Mutants of a minibinder against a Paenibacillus sigma-24 subunit

The target was the ECF subfamily RNA polymerase sigma-24 subunit from Paenibacillus.

Target sequence: MNAEQEWVTRLRGGDREALRSLMDAYGHDVMRMAALLLGDRHGAEDISQEVFWTVFRRIHQKSENGSLRAWIMKITVNLCRAQMRKASWKRLFFTEQPWRNEISSIGTTEAVALRLTLGECIQKLSYPDREIIVLHYFQDWAIADISAVLGQPEGTVKSRLSRARSKLERILKESGWEHE

Starting binder sequence: PSRFERELARHLRENPGFAIVYNRVRRAAARDPELARALRRVLSQAERDFRRNAERAFQRFMFLVFRLAFRADS

All structures and outcomes reported here were predicted by computation, and none was measured.

With F66M introduced in binder helix 4, predicted affinity fell below that of the reference (the best design so far, initially the starting binder). Methionine kept the contacts with target L118, Y137 and F138 and exchanged L168 for L172. Its flexible chain may have fitted this hydrophobic patch less well than the ring.

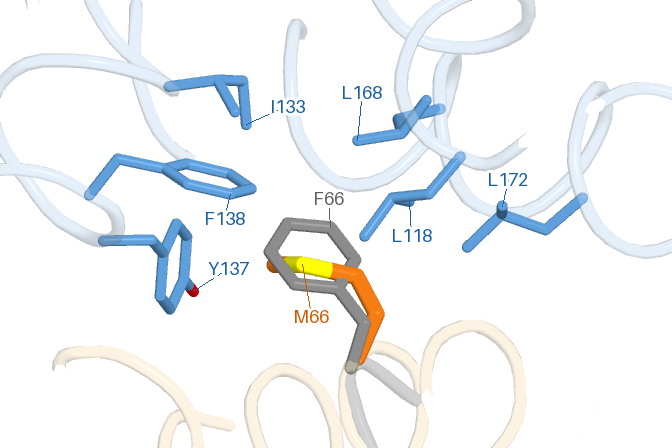
F66M near target L118, Y137, F138, L168 and L172, with the old side chain gray, the new one orange and target residues blue. Throughout, dashed lines are the polar contacts of just the one model drawn; the discussion ignores those that don't recur across predictions.

Relative to the reference, I20D with R67V probably bound far worse. Binder I20, in helix 2, had rested against target F138 and D140, while R67, in helix 4, had formed a salt bridge with target E169. The mutant could not be placed reliably, but a carboxylate beside D140 and the loss of the bridge were both plausible penalties.

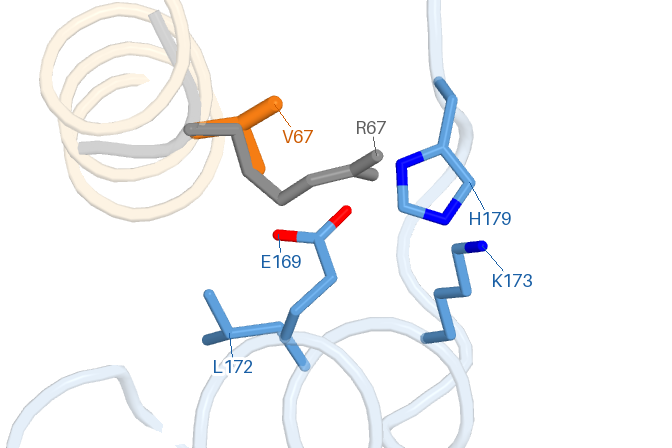
R67V laid onto the reference pose, with target E169, L172 and K173.

According to the prediction, the G17Q/F70K mutant bound far worse than the reference. Binder G17 had only grazed target R32 and F138, whereas F70 had packed against target Y137, R165, L168 and E169. No dependable binding mode emerged. Lysine may have been poorly suited to a partly hydrophobic site beside the positive R165.

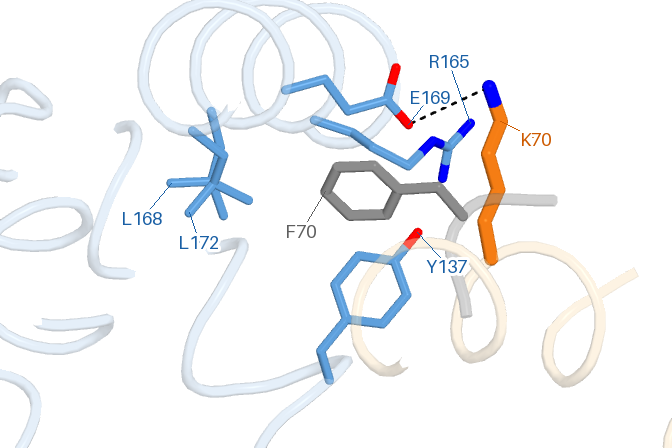
F70K with target Y137, R165, L168 and E169.

The R27K mutant was expected to bind much as the reference did and was not retained. Arginine had reached from helix 2 to form a salt bridge with target D140, while lysine made no lasting contact, suggesting that this bridge contributed little.

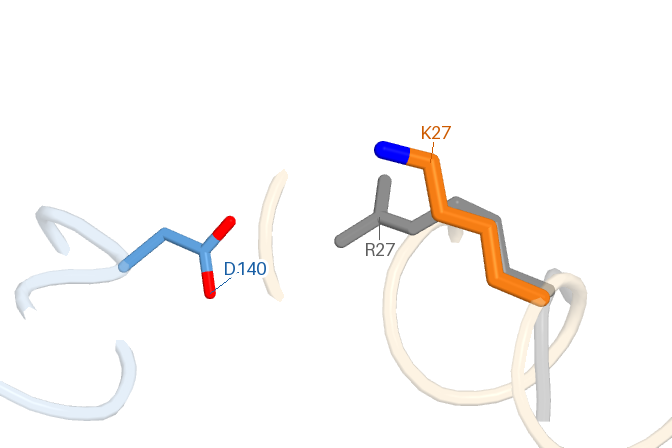
R27K with target D140.

For F63V, predicted binding moved sharply upward, and this mutant became the reference. Valine kept the helix 4 contacts with target L172 and W177 and added L118. Binder F18 and M62 also gained contact with target L118, and binder F70 with target L172. The compact side chain may have let the binder settle closer to these leucines.

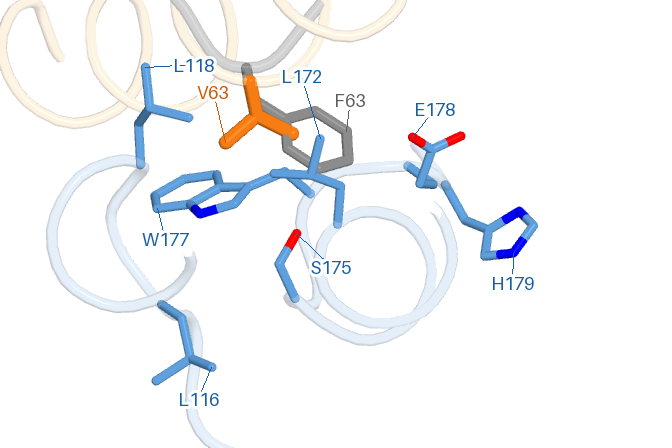
F63V with target L118, L172 and W177.

With G17Q and F70Y introduced, computed affinity held roughly steady, and neither was kept. Binder Q17 reached target R32, while Y70 retained only target R165 among the partners of phenylalanine. New contacts may have offset that loss. Tolerance of G17Q here pointed to F70K as the likelier cause of the earlier decline, although the reference had since changed.

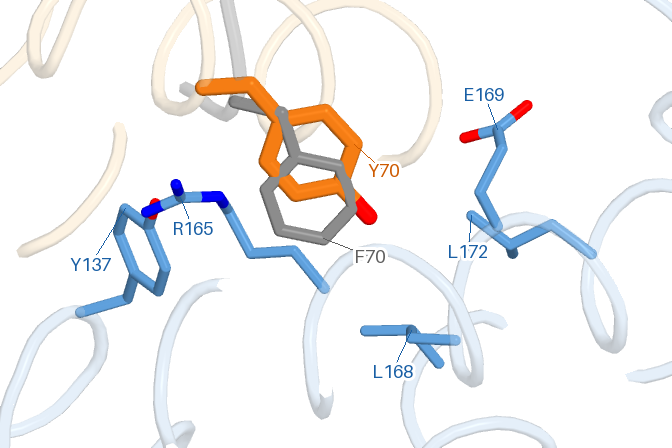
F70Y with target Y137, R165, L168, E169 and L172.

Compared with the reference, M62Q with F70I was predicted to bind better, and both were carried forward. Binder position 62 stayed against target L118. I70 held target R165, L168 and E169 but gave up Y137 and L172, and binder D73 gained packing against target R165. A smaller hydrophobic residue may have suited position 70, but neither mutation was tested alone.

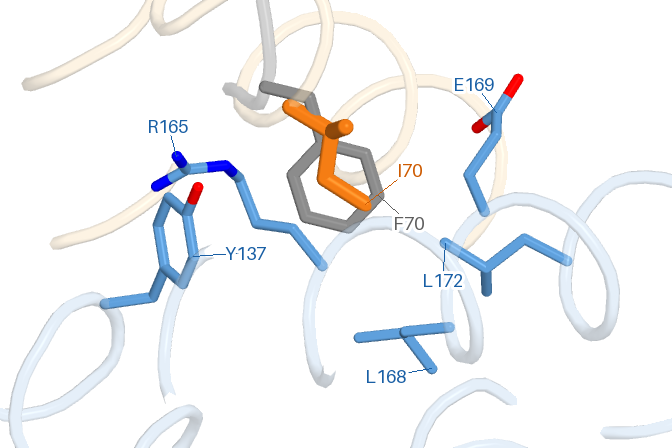
F70I with target Y137, R165, L168, E169 and L172.

The prediction placed the R24F/Q45Y mutant far below the reference, with no trustworthy pose. Binder R24, in helix 2, had hydrogen-bonded to target H136, packed on Y137 and formed a salt bridge with D140. Phenylalanine could supply none of the polar interactions. Binder Q45, in helix 3, had scarcely reached target E180, making R24F the more likely cause.

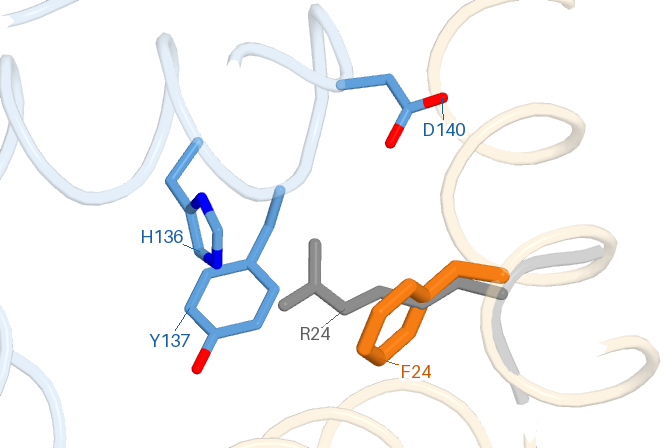
R24F with target H136, Y137 and D140.

The Q45I/A69K mutant was expected to bind about as avidly as the reference, which stayed in place. Binder I45 had no stable partner, and K69 lay against target Y137 as alanine had. Binder R24 lost its hydrogen bonds to target H136, perhaps balanced by new contacts from binder L64 to target E180 and from binder R67 to the backbone of target W177.

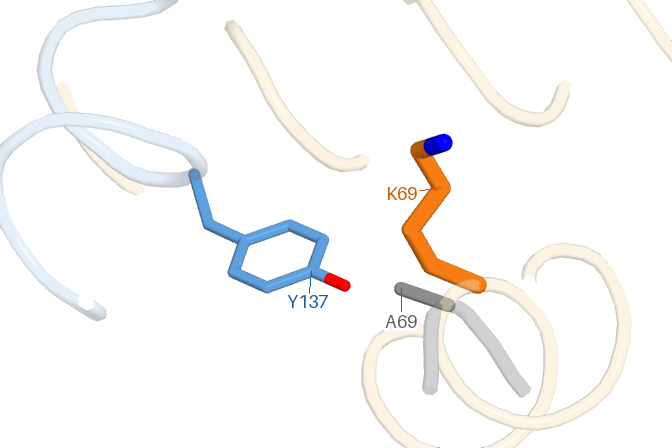
A69K with target Y137.

For F66M with R71E, modelled binding moved steeply downward, and the binder adopted a different pose. Methionine kept target L118, Y137 and F138 but lost I133, L168 and L172. Binder R71 had lacked a steady partner, and E71 only brushed target R32. The result agreed with the earlier F66M mutant, although the charge reversal may have contributed.

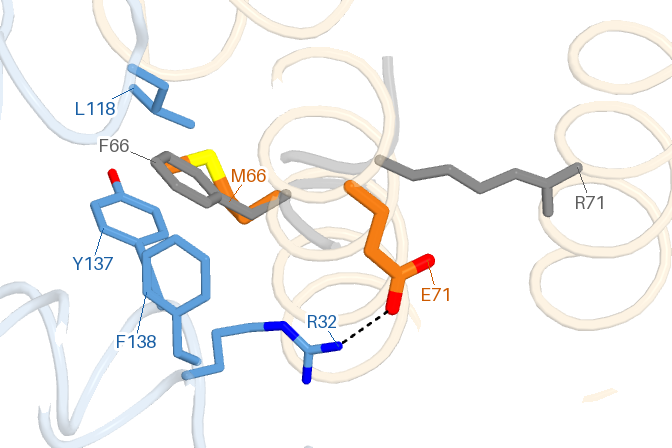
F66M and R71E with target R32, L118, Y137 and F138, the old binder laid onto the new pose.

With Q45K and V63Y introduced, predicted affinity was essentially unchanged, and the pair was set aside. Binder K45 packed against target E180, while Y63 kept target L172 and W177 but lost L118. An aromatic residue was thus tolerated at position 63 in this setting, possibly with help from K45, so size alone did not explain the effect of F63V.

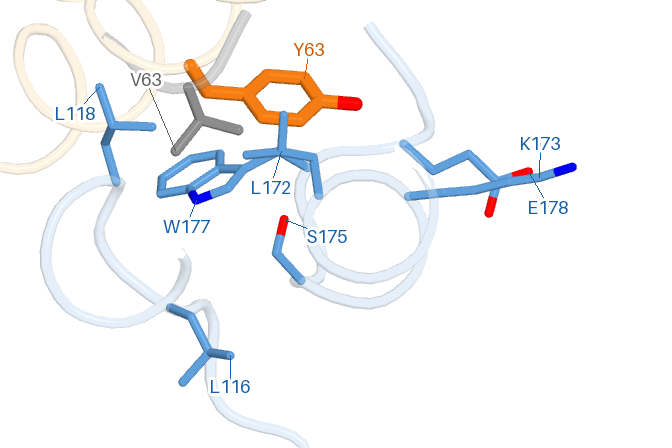
V63Y with target L118, L172 and W177.

Relative to the reference, V21N with V63T was predicted to bind worse. Binder N21, in helix 2, gained a hydrogen bond to the backbone of target Y137 but lost contact with F138. Binder T63 kept target L118 and W177 but lost L172. Both mutations put polar groups against hydrophobic surface, and either could have accounted for the decline.

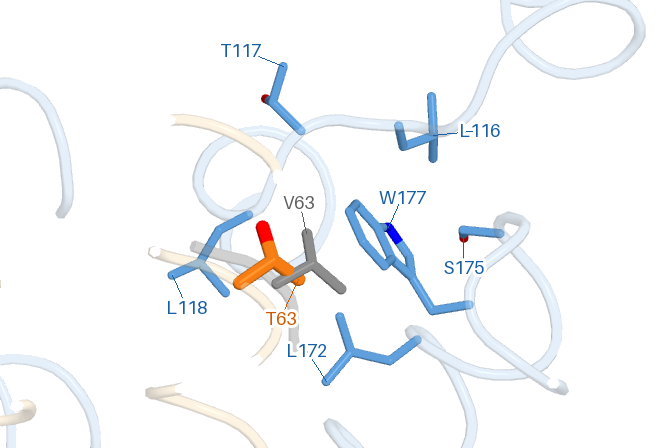
V63T with target L118, L172 and W177.

According to the prediction, the R60L/F66V mutant bound better than the reference, which it replaced. Binder L60 lay against target W177 as arginine had, perhaps giving the indole a better nonpolar partner. Binder V66 kept only target L118 and L172 from the broad footprint of phenylalanine. A salt bridge formed between binder R71 and target E169, while that between binder D73 and target R165 was lost. These contacts did not clearly explain the gain.

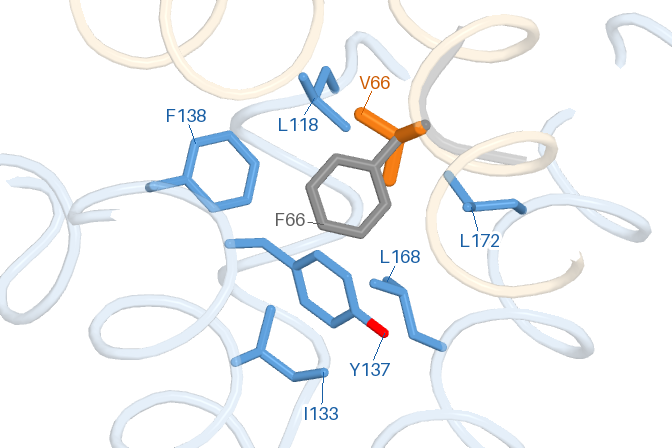
F66V with target L118, I133, Y137, F138, L168 and L172.

The Q59E/S74F mutant was expected to bind less avidly than the reference. Binder position 59 stayed on target W177, and the terminal F74 made a backbone hydrogen bond to target R165, which serine had hardly touched. Binder R24, however, lost a hydrogen bond to target H136 and its packing on H136 and Y137, which may have outweighed the new bond.

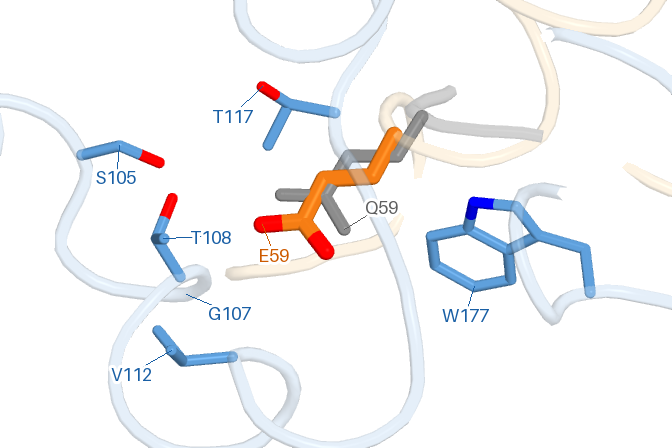
Q59E with target V112, T117 and W177.

For I20D with D73Y, the computed change in binding was large and downward. Binder D20 formed a salt bridge with target R32 but gave up the packing of isoleucine on F138 and D140. Binder Y73 lost the hydrogen bond to target Y137 and only skimmed Y137 and R165. Both helices appeared to have lost useful contacts, so neither mutation could be singled out.

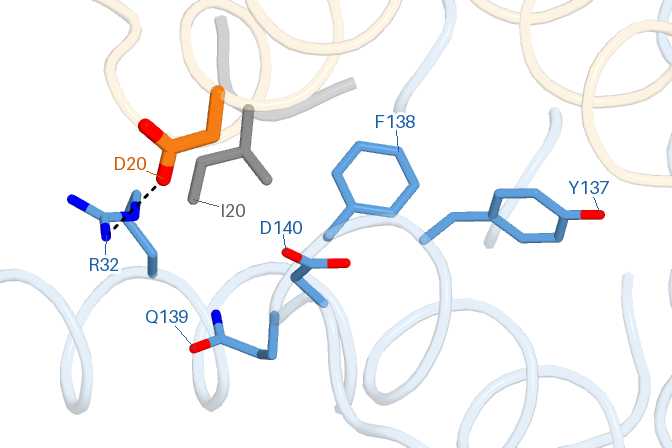
I20D with target R32, F138 and D140.

With R24Y and I70Q introduced, predicted affinity fell far below that of the reference, and no reliable complex was obtained. Tyrosine removed the charge that had paired binder R24 with target D140. Glutamine placed an amide where binder I70 had packed against target Y137, R165, L168 and E169. Either change could have destabilized the interface.

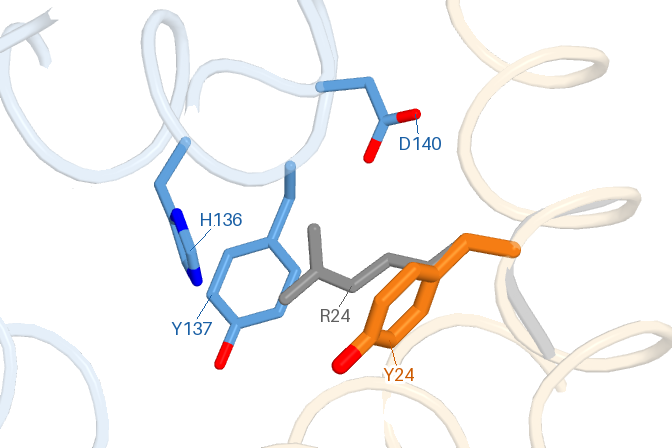
R24Y laid onto the reference pose, with target H136, Y137 and D140.

The best design overall carried R60L, M62Q, F63V, F66V and F70I. It was predicted to bind far better than the starting binder, with a confidently modelled interface.

Final binder sequence: PSRFERELARHLRENPGFAIVYNRVRRAAARDPELARALRRVLSQAERDFRRNAERAFQLFQVLVVRLAIRADS

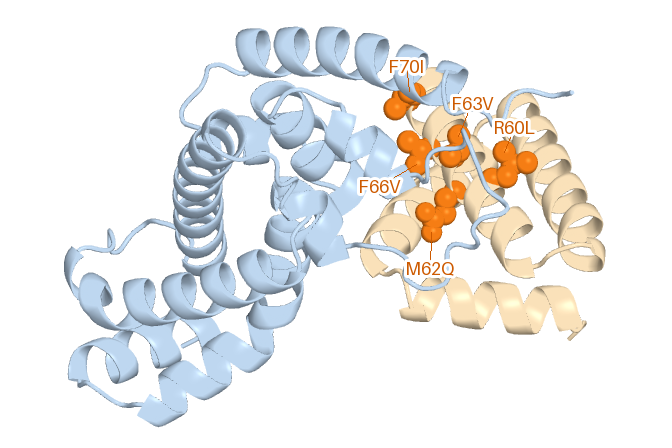
The final complex, with the target pale blue, the binder pale orange and side chains that differ from the start as orange spheres.

Overall, the predictions favored aliphatic side chains along binder helix 4: L60, V63 and V66 against the patch formed by target L118, L172 and W177, and I70 beside target L168. Only the benefit of V63 was isolated, and tyrosine was tolerated at 63 and 70 in double mutants. On helix 2, they favored hydrophobic I20 and V21 against target F138 and arginine at 24 to engage target H136 and D140, while binder D73 supplied a hydrogen bond to target Y137. Binder positions 27, 45 and 69 appeared more permissive. The predictions argued against methionine at 66 and, from paired mutations only, against aspartate at 20, aromatic residues at 24 or 73, small polar residues at 21 or 63, and lysine or glutamine at 70.